# Tuning a nanobody against a globin

The surface this nanobody covers on its target, a globin, spans several helices and a proline-containing loop. It mixes aromatic and aliphatic side chains with charged ones, notably arginines.

Target sequence: MTPDQPQQIPFSPSPKQTPYEAIGGAERLRKLVEAFYKRVKADPDLSPIFPEDLTPVMEKQYKFLTQFLGGPSLYTDEYGPPRLRMRHLPFPITPKRAKAWLNCMAQAMDEVGLEGPARDLFFHRLVLTAEHMINAEDDNQPRQ

Starting nanobody: EVQLVESGGGLVQAGGSLRLSCVASGITLDDHELAWYRQPPGNERDWVATIFLEFIAYADSVKGRFTVSRDNAKNTLYLQMNSLEPEDTATYYCWDEDRPIWGQGTLVTVSS

Computed backbone of the complex, before any changes:
């Protein structure tokens, strides 16, 4: 037990560089969203639950991910309280679809050159988020 | 039984501070999407703040004055309220979006 040193609060959790900045800010994130939805459109598990015009979804996703990564509050400034699980209830999000979603995101990250610890942290948070949104079984029965 | 219990409310002068707590029992809050709402006398509940993983958001009326946080080890959601104004007078409720239940609320009265 060292004498009287205050507990060092890790300086990194309150960094001068947010995860948003670390992955390349708005420019990289827009490219990521574009690369992601290109794959979603082609994915047989995901495309049936997305609208034909993906432009509003891509814009919403860009705004959400900006805020999710500690960037400007673009999502809640426009859409109000997030209510994420409630907003996803009308769509059957199964474990298979959650995995497909994450795979599309991983491939999109590869395409835009997102690598290293910033990617690992971001992807881990997306895994937790995708699992949080699961609301149906793979046999199309709603979860209890 | 699943419960959310808010505490920390009271009477405070304008410009003062309070910290509200919301303790969950019967469930673990973990990575749940959690929020604070408030209901001013005679009005509907208004959204105040949300926390989900790294995603934190505030209503415009409280930005810069209120801070939401959580301590998963204590199964508790917090709301630090600074620079309180009479318009902040309300019953404050915590809300768990993943297990939709309301607590009983804690009254905050801000006197001018």

All structures and binding outcomes here are computational estimates, and none has been measured. Residues are numbered sequentially along each chain, not by an antibody scheme. Each mutant is compared with the parent sequence, the best design so far.

## F52->Y

Is binding to the target enhanced by F52->Y?

Prediction: No, essentially unaltered.

In CDR2, the binder's F52 rests against target L84, T129 and H132. Tyrosine adds a hydrogen bond to T129 and trades H132 for F68, apparently an even exchange. The parent sequence keeps F52.

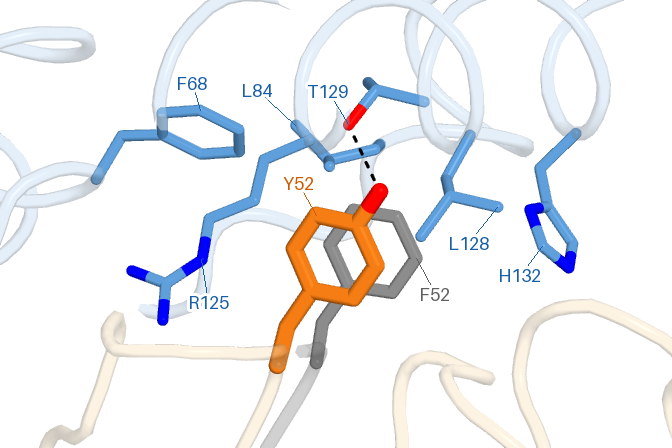
F52->Y, with the old side chain gray, the new one orange, and target residues, including F68, T129 and H132, blue. These views use one predicted model apiece and draw its polar contacts as dashes; a bond that most other predictions lack is treated as absent in the text.

## E97->D

Is E97->D tolerated without loss of affinity?

Prediction: Yes, and affinity even improves.

In CDR3, E97 forms a salt bridge with target R83. The shorter aspartate gives that up, lies against R83 and R85, and hydrogen bonds to the target backbone at L84, R85 and M86. Backbone groups may anchor a carboxylate better than a flexible arginine does. D97 is carried forward.

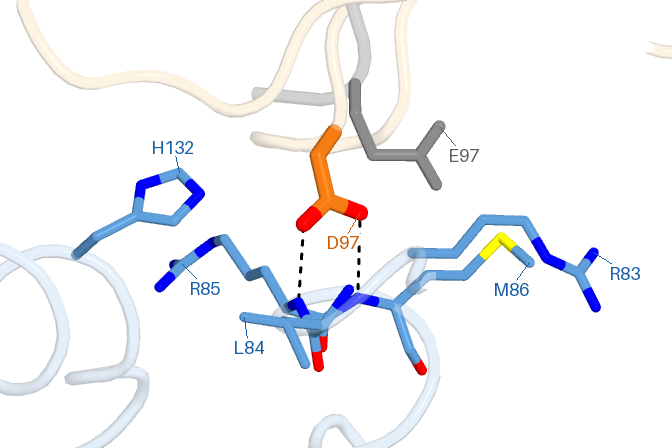
E97->D beside target R83, L84, R85 and M86.

## D98->F

What's the binding outcome of D98->F?

Prediction: An improvement.

This CDR3 residue loses its salt bridge to target R85 but keeps its backbone hydrogen bond there. The new ring lies against R85 and H132, and covering them plausibly outweighs the lost charge pair. F98 joins the parent sequence.

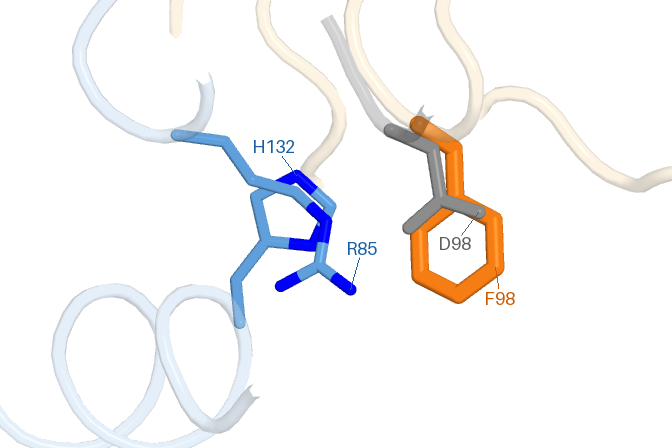
D98->F with target R85 and H132.

## D97->S

Is binding gained or reduced with D97->S?

Prediction: Sharply reduced.

In the current parent sequence, D97 touches and hydrogen bonds to target H132. The serine mutant cannot be placed reliably on the target, so its contacts are unknown. Perhaps a small, neutral hydroxyl cannot replace the carboxylate. D97 stays.

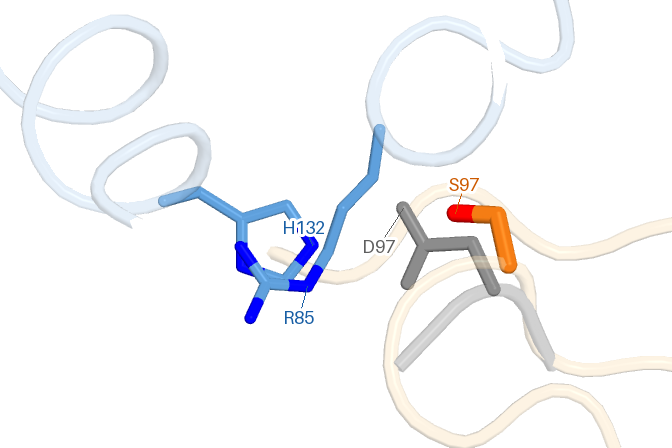
D97->S laid onto the parent's pose, near target R85 and H132.

## F52->Y, E54->D, D97->N and F98->Q

Does combining F52->Y, E54->D, D97->N and F98->Q leave binding intact?

Prediction: No, it severely impairs binding.

Beforehand, the binder's F52 touches target F64, L84 and T129, its E54 pairs with target R125, and its D97 and F98 meet target H132. No dependable complex emerges for the mutant. Losing CDR3's charge and ring is a possible cause, but no single mutation can be blamed. None is kept.

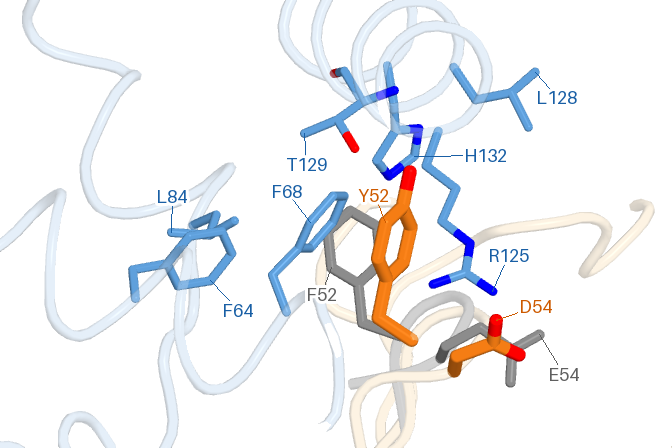
F52->Y and E54->D laid onto the parent's pose, near target F64, L84, R125 and T129.

## L53->F

Does L53->F enhance binding to the target?

Prediction: Yes, binding is enhanced.

In CDR2, leucine touches target F68, R125 and L128, while phenylalanine retains F68 and R125. A flat ring may suit these aromatic and cationic neighbours better. Elsewhere, the binder's D31 gains a hydrogen bond to target H132, and its E54 reaches target P19 and L69. F53 is adopted.

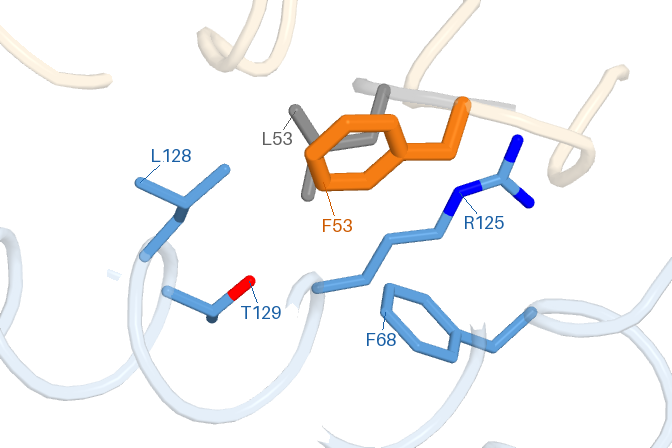
L53->F among target F68, R125 and L128.

## D30->S

Is D30->S tolerated without loss of affinity?

Prediction: Yes, with affinity about unchanged.

Neither side chain at this CDR1 position makes lasting contact with the target, which probably explains the indifference. The parent sequence keeps D30.

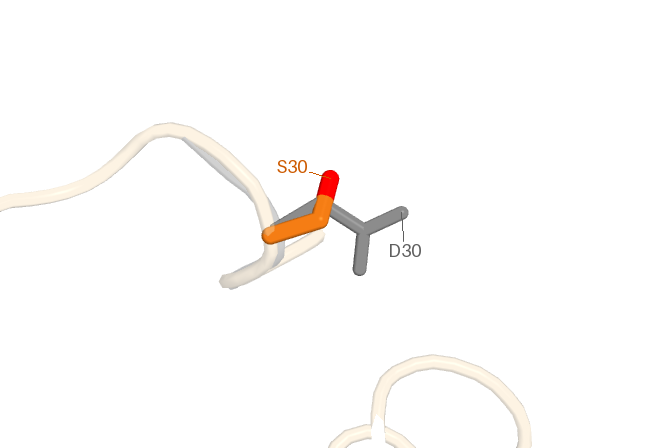
D30->S, with no target residue close enough to draw.

## T28->D, F52->L, E54->D and A57->G

What's the binding outcome of T28->D, F52->L, E54->D and A57->G together?

Prediction: An improvement.

Position 28 in CDR1 has no steady contact either way. In CDR2, L52 keeps target F68 but lets go of F64, L84 and T129. The binder's D54 retains target P19 and the R125 salt bridge while losing L69. Where alanine rested on target T76, G57 only grazes Q67 and T76.

Smaller side chains may let neighbours settle closer: binder W47, T50 and F53 gain contacts with target G80, P82 and L128, respectively. The credit belongs to the group, and all four mutations are carried forward.

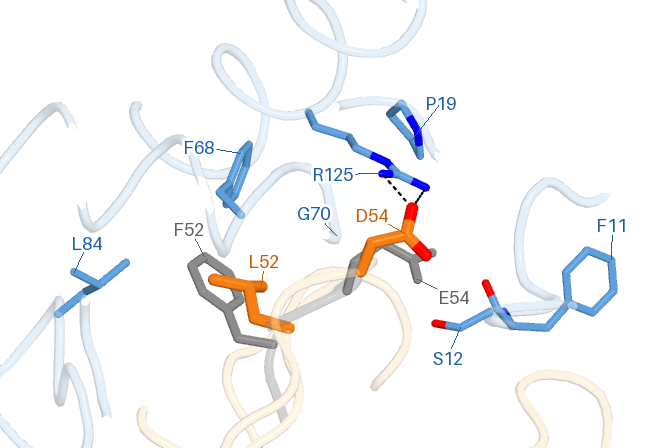
E54->D and F52->L with target P19, F68, L84 and R125.

## W95->Q

Is binding gained or reduced with W95->Q?

Prediction: Neither; it's about the same.

In CDR3, W95 leans on target R83, whereas glutamine finds no steady partner. The binder's Y37 also loses its hydrogen bond to R83. New contacts, including binder F98 against target L84 and M133, may compensate. W95 remains.

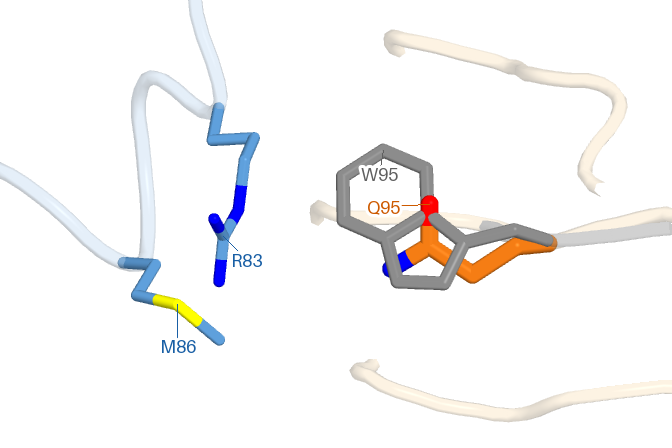
W95->Q near target R83 and M86.

## D28->H, L52->S, F53->I and Y58->L

Do D28->H, L52->S, F53->I and Y58->L together leave binding intact?

Prediction: No, they greatly impair it.

In the parent sequence, L52 and F53 cover target F68, and F53 also meets R125 and L128. The binder's Y58 only brushes target T76, and its D28 has no regular partner. The mutant yields no trustworthy bound structure. Weaker hydrophobic packing around F68 is a reasonable guess, though the mutations are not separated. All are dropped.

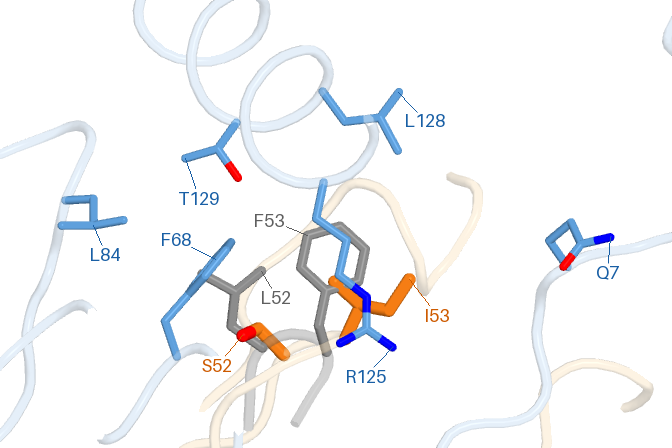
F53->I and L52->S laid onto the parent's pose, near target F68, R125 and L128.

## D54->W

Is binding enhanced by D54->W?

Prediction: No, essentially unaltered.

Aspartate touches target P19 and pairs with R125. Tryptophan forfeits the salt bridge but spreads across P19, F68, L69, L121, F122 and R125. The added packing seems only to repay the lost charge pair, and D54 stays.

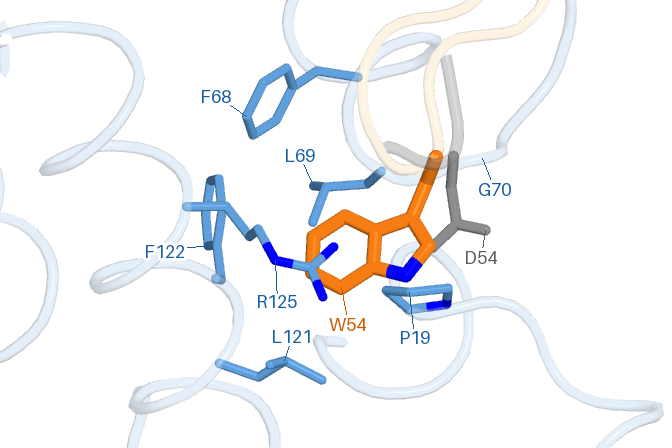
D54->W among target P19, F68, L69, L121, F122 and R125.

## G57->V

Is G57->V tolerated without loss of affinity?

Prediction: No, much affinity is lost.

Glycine scarcely meets target Q67 and T76, while valine presses on both and on P82. Meanwhile, binder D31, L52 and F53 lose target L128, F68 and R125, respectively. The branched side chain probably wedges CDR2 out of position. G57 is retained.

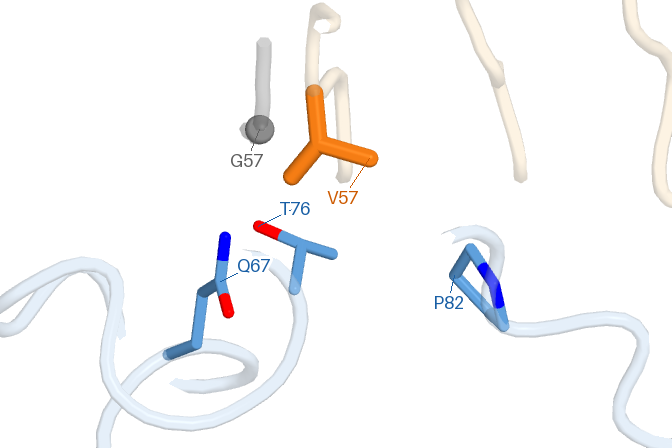
G57->V with target Q67, T76 and P82.

## F98->W

What's the binding outcome of F98->W?

Prediction: No meaningful shift.

Both rings contact target H132. Tryptophan adds packing against R85 but loses the backbone hydrogen bond to it, so the changes may cancel. The parent sequence keeps F98.

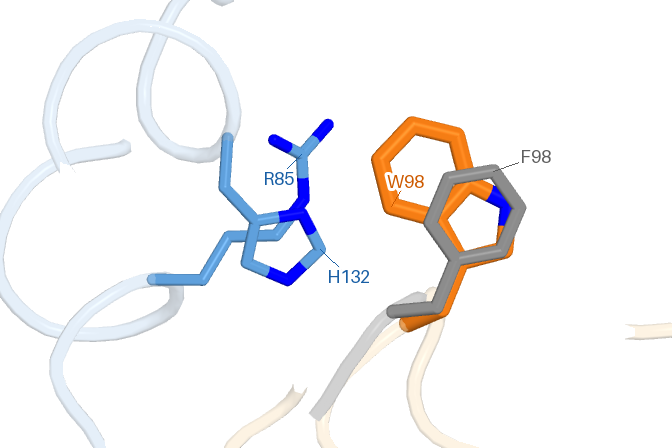
F98->W beside target R85 and H132.

## I56->H

Is binding gained or reduced with I56->H?

Prediction: Neither; it's effectively unchanged.

This CDR2 residue hydrogen bonds to target Q67 through its backbone, which histidine does too. The binder's Y37 loses its hydrogen bond to target R83 at no evident cost. I56 stays.

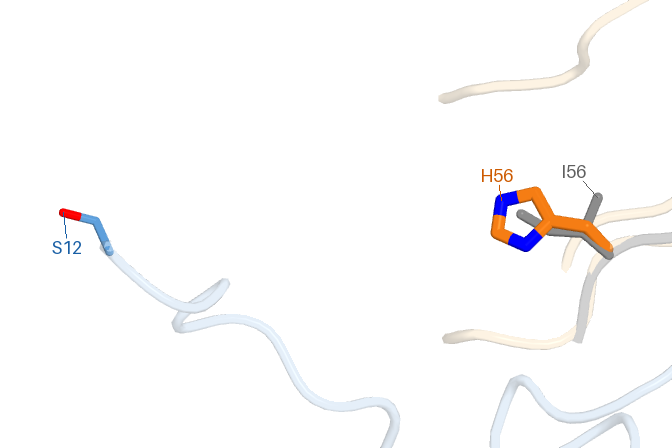
I56->H near target S12.

## I56->V

Does I56->V leave binding intact?

Prediction: Yes, essentially untouched.

Valine also preserves the backbone hydrogen bond to target Q67, suggesting that the side chain matters little here. The parent sequence stands.

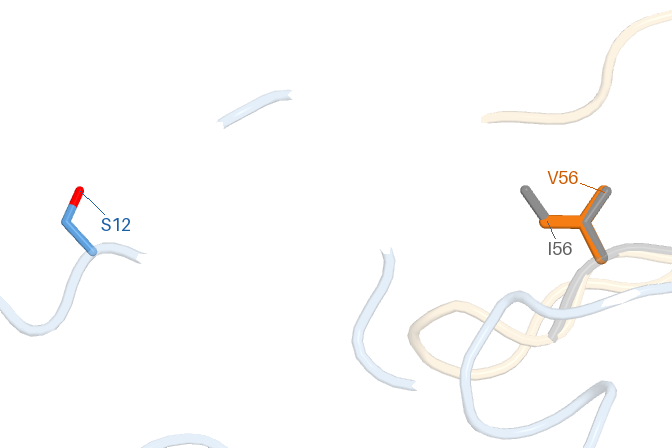
I56->V near target S12.

## The resulting design

The best design carries T28->D, F52->L, L53->F, E54->D, A57->G, E97->D and D98->F. It is predicted to bind far better than the starting nanobody, with a confidently modelled interface.

Final sequence: EVQLVESGGGLVQAGGSLRLSCVASGIDLDDHELAWYRQPPGNERDWVATILFDFIGYADSVKGRFTVSRDNAKNTLYLQMNSLEPEDTATYYCWDDFRPIWGQGTLVTVSS

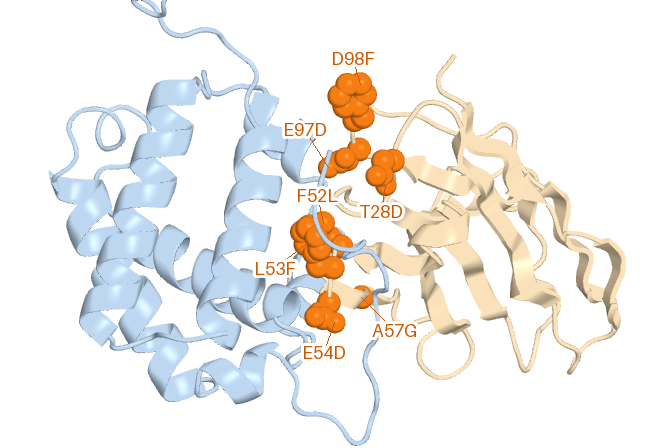
The final complex, with the target pale blue, the binder pale orange and the mutated side chains as orange spheres.

## What this globin wants from a binder

The predictions favor an interface carried by CDR2 and CDR3. In CDR2, that means hydrophobic side chains at 52, 53 and 55 around target F68, with phenylalanine preferred to leucine at 53. Position 54 can face target R125 with either an acid or tryptophan. Position 57 is best kept tiny, while 56 is permissive.

In CDR3, they favor aspartate at 97 and an aromatic ring at 98, near target H132 and R85. The binder's E33 and framework W47 also hold the target's loop region from G80 to R83, though neither is varied here.

The models argue against valine at 57, serine at 97, and combinations that strip out several of the favored side chains. Extra contacts at one position do not guarantee better predicted binding, especially when its neighbours lose theirs.